The target is a bacterial acylphosphatase: MTATWQIVVHGLVQGVGFRAACVVEARRIGLAGWVRNRRDGTVEAIAHGEAEQLLALCEWMRQGPPGAQVSSCDVDRTWVAELPLKGFEQRASI

The starting nanobody, numbered sequentially along its chain, is: DVQLQESGGGLVQAGGSLRLSCAASGSILSLFIVGWWRQAPGKEREFVARIEDGEPIYLADSVKGRFTISIDSAENTLALQMNRLKPEDTAVYYCFALSNRFYWGQGTQVTVSS

This is the structural model for those sequences.
């Protein structure tokens, strides 16, 4: 059963290559979705796939790339995407 | 906010058994997913096992038939029973949980000698 999760990481997560690394990792896992920076200093991913794949992304995002210091990882498992997600990409910051 | 603490790691000979425990600061039965990851030195994290809310137990293929995952509701702990251990099971084992937040413990070392 597939699902779409909103995953938001807090901490020292911007300016460390998080988004680029997240795109590489999410594609390797096989997830669809996107990642972006938010003005509050967080990194937000919307990811669609099987629970095993989504948990793998959470586990990766918990550590992040070298230089990241993740303090917490919020997950909304009830996220509803407006449009079908294809591939995994970086989106514009907001 | 949930805090997770692993225990039960140690050194064991190949073919032996260990039981890992993960204590949670809140009700473990209220968590949507609870489970275990492991990471050997120089290797990527590997999923081991999980219980999803109320029903499915999932085990990695590499541990099926050897490992059992369970919740002890009286003790409020998640357990991983590891039998017929192999040197390739050597890793730091991490408890994790998911609700509206992804939680993780600090890990416990398991070393399996040949």

All structures and changes in binding described here are computed predictions, not measurements.

The first candidate carries F32->D in CDR1, which appears to boost predicted binding. F32 rests against target R77; aspartate keeps that contact and adds a salt bridge, so a negative charge probably suits this spot better than an aromatic ring. The gain comes although binder F96 loses its contact with target L55, S99 loses a backbone hydrogen bond to target R77, and E44 nears the like-charged target E25. This candidate becomes the current lead.

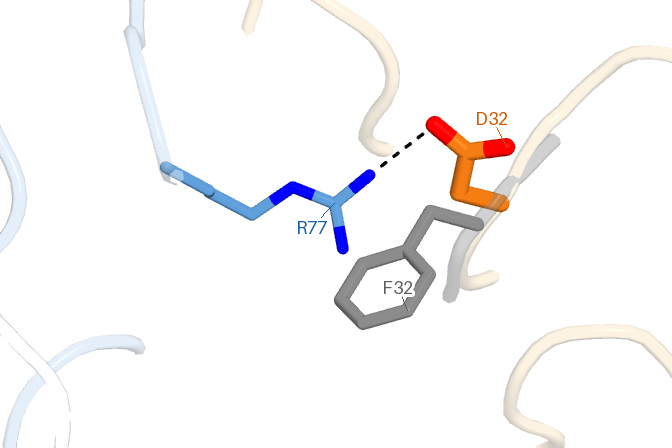
F32->D beside target R77, with the old side chain in gray, the new one in orange and the target in blue. Each close-up shows one of several predicted models, with close polar atoms joined by dashes; the text follows the consensus of the predictions, so the two can differ.

Under F102->Y in CDR3, predicted binding is far worse. F102 lies against target C58, E59, R62 and C73, and its backbone pairs with that of C73. With just a hydroxyl added, the nanobody can no longer be placed reliably, and the mutation is dropped.

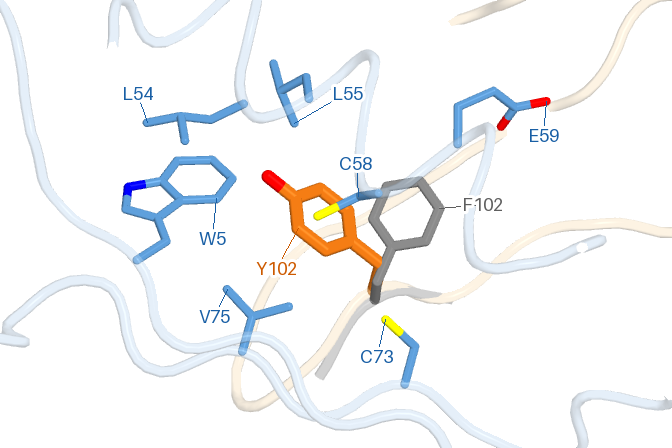
F102->Y overlaid on the earlier pose, near target C58, E59 and C73.

What S30->K, P56->K and R101->K together produce is tighter predicted binding. Positions 30 and 56 have no stable contact with the target before or after. At 101, lysine keeps the salt bridge to target D74 and leans on that residue instead of target S72. This makes it a plausible contributor, although the candidate does not separate the three mutations. All are carried forward.

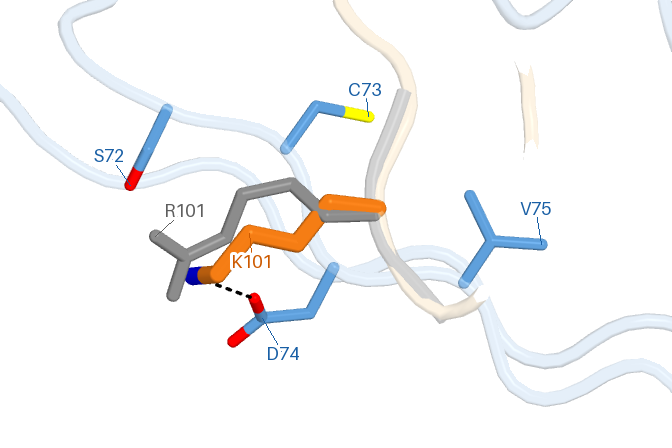
R101->K beside target S72, C73, D74 and V75.

In the model, E52->R in the binder's CDR2 appears to compromise binding severely. The glutamate only grazes target A51, and arginine finds no lasting partner. These contacts do not explain so large a loss, though the charge reversal may matter. The current lead is unchanged.

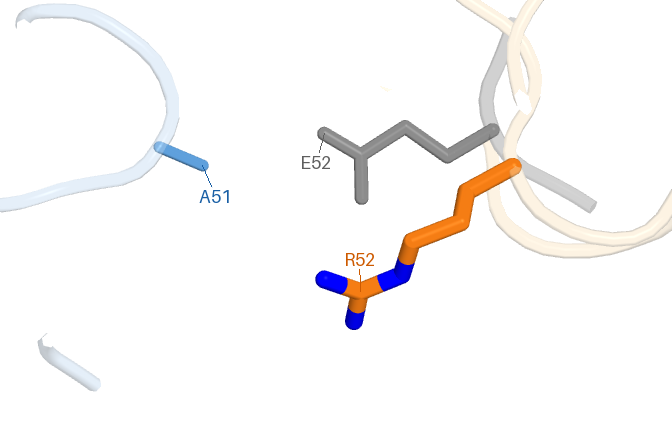
Binder E52->R beside target A51.

Under L98->D in CDR3, modelled binding is much worse. L98 nestles against target W5, V75 and R77, whereas the aspartate variant yields no dependable complex. A short, charged side chain probably suits this largely nonpolar patch poorly, even with an arginine nearby.

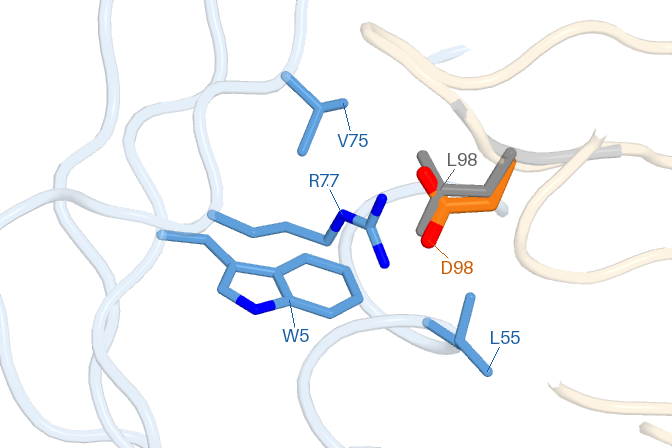
L98->D overlaid on the earlier pose, near target W5, L55, V75 and R77.

What L98->Y produces is far weaker predicted binding, with no reliable placement on the target. Tyrosine offers ample nonpolar surface, but its ring may be too bulky for the space that leucine occupies beside target W5 and V75. Leucine stays.

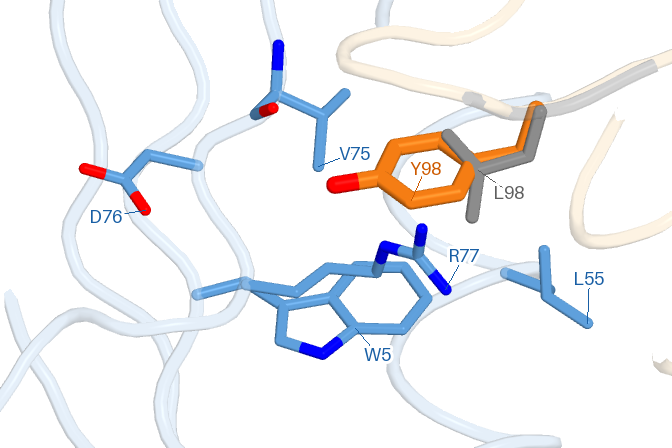
L98->Y overlaid on the earlier pose, near target W5, V75 and R77.

Tried on the current lead, F102->Y appears to boost computed binding. Tyrosine keeps the packing against target C58, E59, R62 and C73 and the backbone bond to C73, and adds a hydrogen bond to target E59. That bond likely outweighs the contact that binder W104 loses with target C73. The same mutation fares badly without K30, K56 and K101, so its effect depends on the surrounding sequence. Y102 joins the current lead.

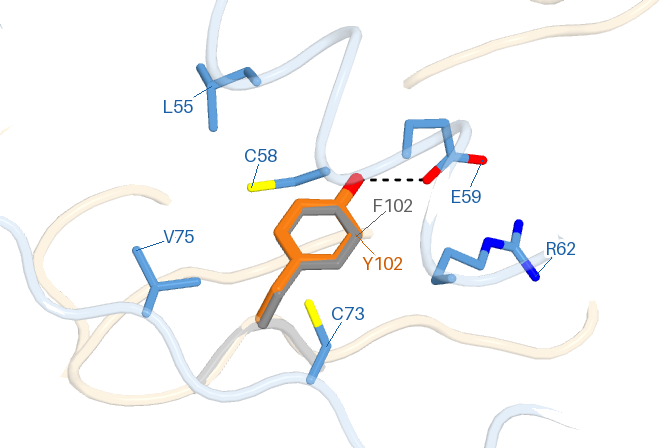
F102->Y among target C58, E59, R62 and C73.

Under L98->I, S99->W and Y102->M, predicted binding is far worse. Isoleucine retains leucine's partners, and tryptophan merely brushes target V75. Methionine holds on to target C58 and C73 but gives up E59 and R62. Binder K101 also loses its salt bridge to target D74, while I33 gains contact with target R77. The losses at 101 and 102 are a plausible cause, but no mutation is isolated, and none is kept.

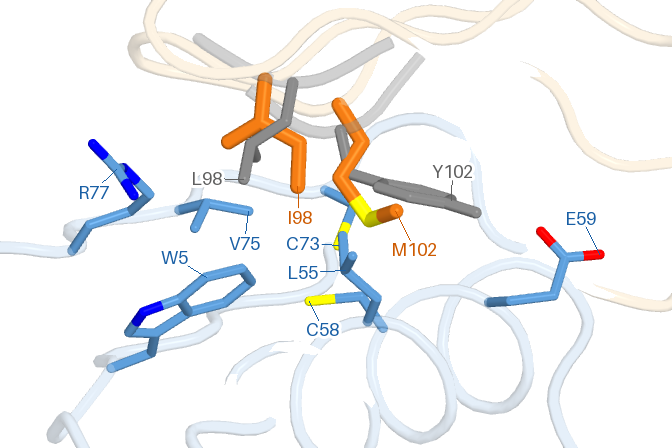
Y102->M and L98->I near target W5, C58, E59, C73 and V75.

What D32->E, R50->I and Y102->V produce is much weaker modelled binding, and the complex becomes uncertain. In the current lead, D32 and R50 form salt bridges with target R77 and target E52, respectively, and Y102 hydrogen-bonds to target E59. Glutamate preserves its charge, but isoleucine and valine cannot make those polar contacts. Each mutation's share of the loss is unknown.

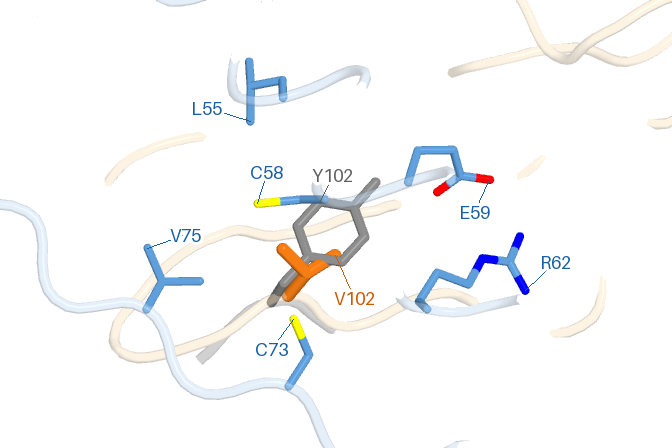
Y102->V overlaid on the earlier pose, near target C58, E59, R62 and C73.

By prediction, L98->V appears to be roughly neutral. The smaller valine still touches target V75 but no longer reaches W5 or R77. Binder I33 picks up target W5, which may compensate, while binder R45 leaves target Q63 and approaches the like-charged target R62. With no clear gain, the current lead keeps leucine.

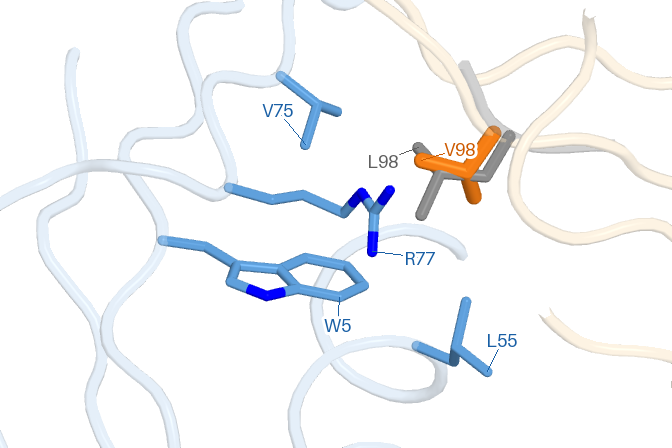
L98->V among target W5, L55, V75 and R77.

Under L98->T, predicted binding is worse. Threonine only skims target L55, V75 and R77. Binder I33 and R45 rearrange as they do with valine, and R50 also loses contact with target L55. Since threonine is about valine's size, the comparison suggests that this position needs a nonpolar side chain.

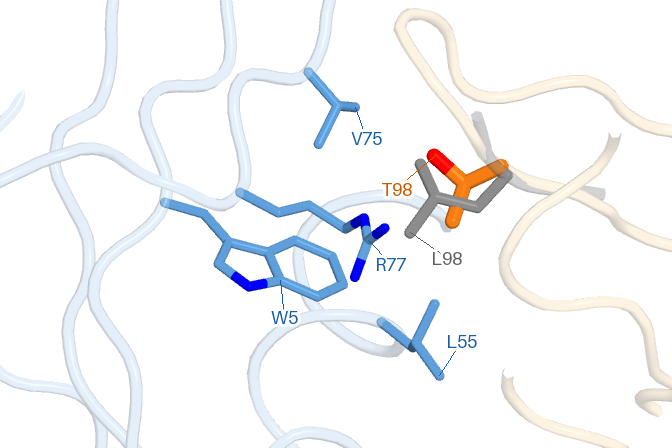
L98->T among target W5, L55, V75 and R77.

What F96->W in CDR3 produces is far weaker computed binding. F96 sits against L55 on a target helix, and the tryptophan variant has no trustworthy binding mode. The larger ring system may not fit there, so phenylalanine is retained.

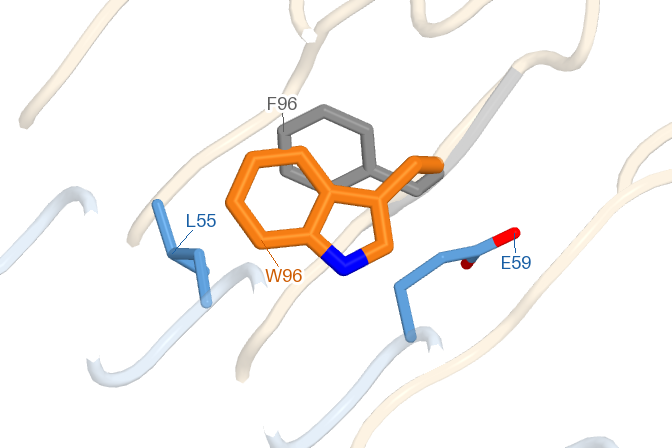
F96->W overlaid on the earlier pose, near target L55 and E59.

In the model, the combination of D32->E, L98->Y and S99->T appears to compromise binding greatly, leaving no credible complex. It alters the binder's salt bridge to target R77, its packing around target W5 and V75, and a serine that hardly meets the target. Given its earlier result alone, L98->Y could be enough to account for the loss.

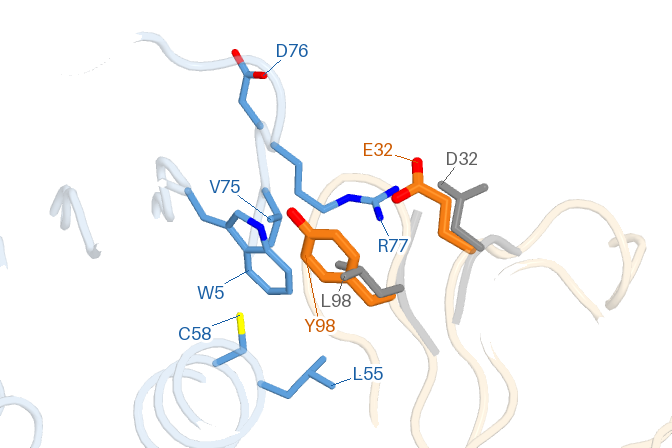
L98->Y and D32->E overlaid on the earlier pose, near target W5, V75 and R77.

Under R50->L in CDR2, expected binding is far worse, and the nanobody's position is unresolved. R50 both lies against target L55 and forms a salt bridge with target E52. Leucine could supply nonpolar contact but not the charge, which suggests that the charge or reach of arginine matters.

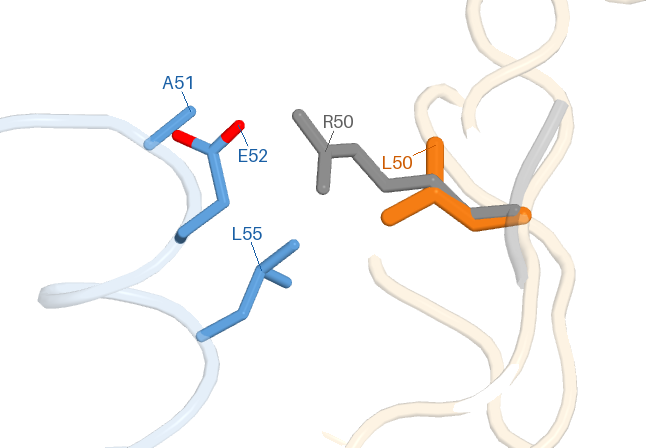
R50->L overlaid on the earlier pose, near target A51, E52 and L55.

What L98->Y produces alone, now alongside Y102, is again much weaker predicted binding. No reliable arrangement replaces leucine's fit against target W5, V75 and R77. The same outcome in two backgrounds supports a size limit at this position.

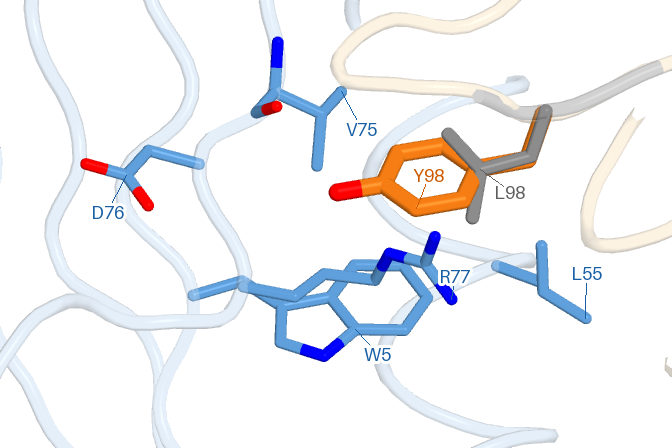
L98->Y overlaid on the earlier pose, near target W5, L55, V75 and R77.

By prediction, the reversion K101->R appears to compromise binding severely. Arginine still forms the salt bridge with target D74, but the nanobody shifts: R45 loses its contacts with target Q63, and R50 loses its salt bridge with target E52. Lysine is kept, and its advantage seems to lie in pairing with D74 without disturbing the rest of the interface.

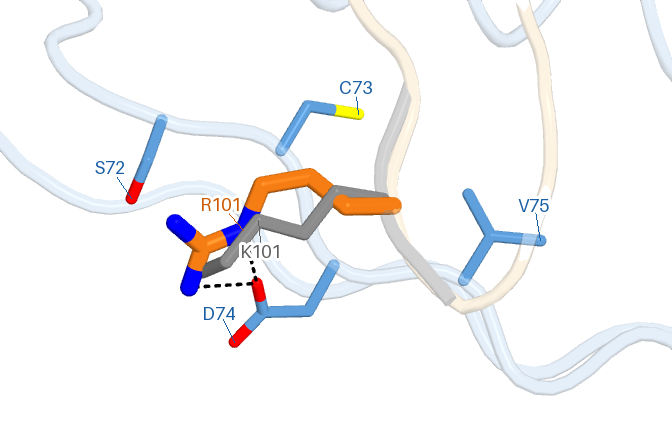
K101->R beside target S72, C73, D74 and V75.

Under N100->M in CDR3, modelled binding is much worse. N100 makes a backbone-to-backbone hydrogen bond with V75 on a target strand. In the variant the nanobody moves, that bond is gone, and methionine only brushes target Q6 and R38. Asparagine may support the loop shape that backbone pairing requires.

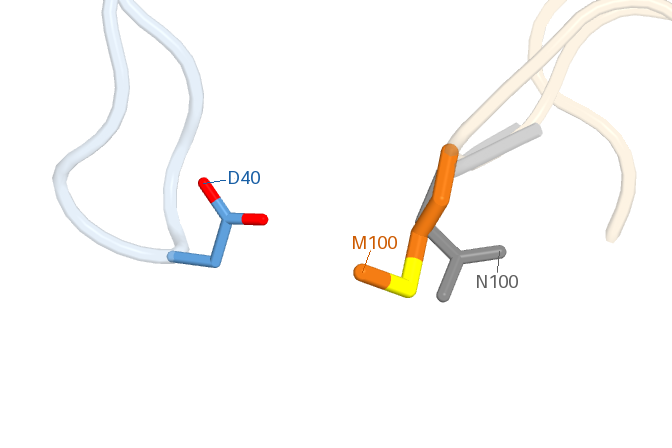
N100->M near target D40, with the old binder overlaid on the new pose.

What Y102->H produces is far weaker predicted binding, with no well-defined complex. Histidine is aromatic and can form hydrogen bonds, but it is smaller and more polar than tyrosine or phenylalanine. It probably cannot reproduce their packing among target C58, E59, R62 and C73.

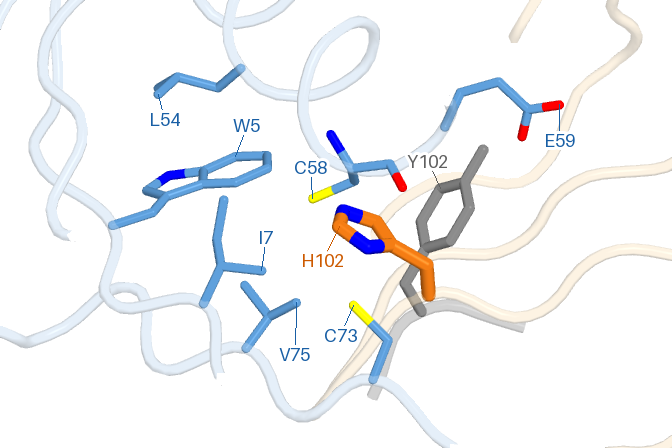
Y102->H overlaid on the earlier pose, near target C58, E59 and C73.

In the model, D32->Y, Y58->M and K101->F together appear to compromise binding heavily, and no dependable placement emerges. Binder Y58 has no persistent target contact, but the other two mutations remove the charges that pair with target R77 and D74. Losing both salt bridges is a likely explanation, though the effects are not separated.

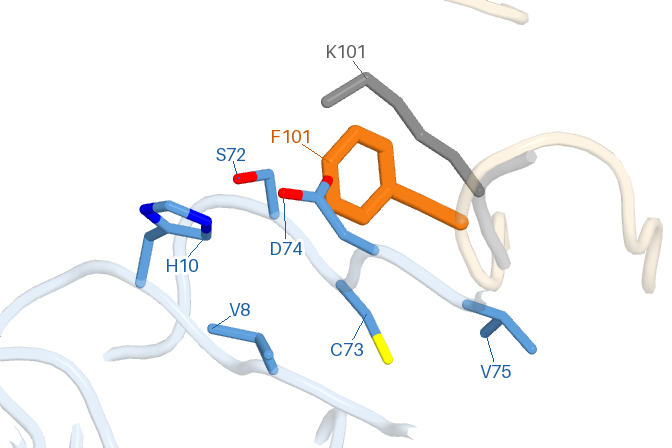
K101->F overlaid on the earlier pose, near target S72, C73 and D74.

The best design overall carries S30->K, F32->D, P56->K, R101->K and F102->Y. It is predicted to bind far better than the starting nanobody, and its interface is modelled with confidence.

Its sequence is: DVQLQESGGGLVQAGGSLRLSCAASGSILKLDIVGWWRQAPGKEREFVARIEDGEKIYLADSVKGRFTISIDSAENTLALQMNRLKPEDTAVYYCFALSNKYYWGQGTQVTVSS

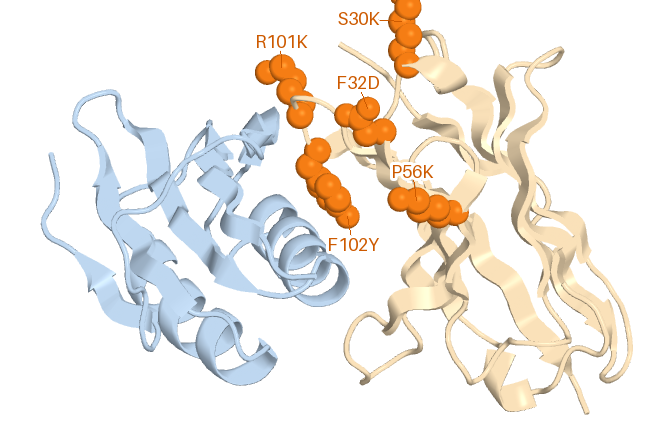
The final complex, with the target in pale blue, the binder in pale orange and the side chains that differ from the start as orange spheres.

Against this target, the predictions favor a CDR3 that pairs its backbone with a target strand, through binder N100 to V75 and Y102 to C73, with well-fitted side chains alongside. Binder position 102 does best with a six-membered aromatic ring, and tyrosine, which hydrogen-bonds to target E59, is preferred once the three lysines are present. Position 98 calls for a modest aliphatic residue, leucine or valine, facing the patch around target V75. Binder I33, W37, R50 and F96 cover target L55, while framework residues R45 and W104 meet target E59, R62 and Q63 further along that helix.

Around this core, the predictions favor complementary charges: binder D32 with target R77, binder E44 with target R28, binder R50 with target E52, and binder K101, in preference to arginine, with target D74. They disfavor polar or aromatic residues at binder position 98, tryptophan at 96, histidine at 102, methionine at 100, arginine at 52, and uncharged replacements for the salt-bridging residues tested. Even a conservative substitution can move the whole nanobody in these models, so each mutation is best judged in the sequence that will carry it.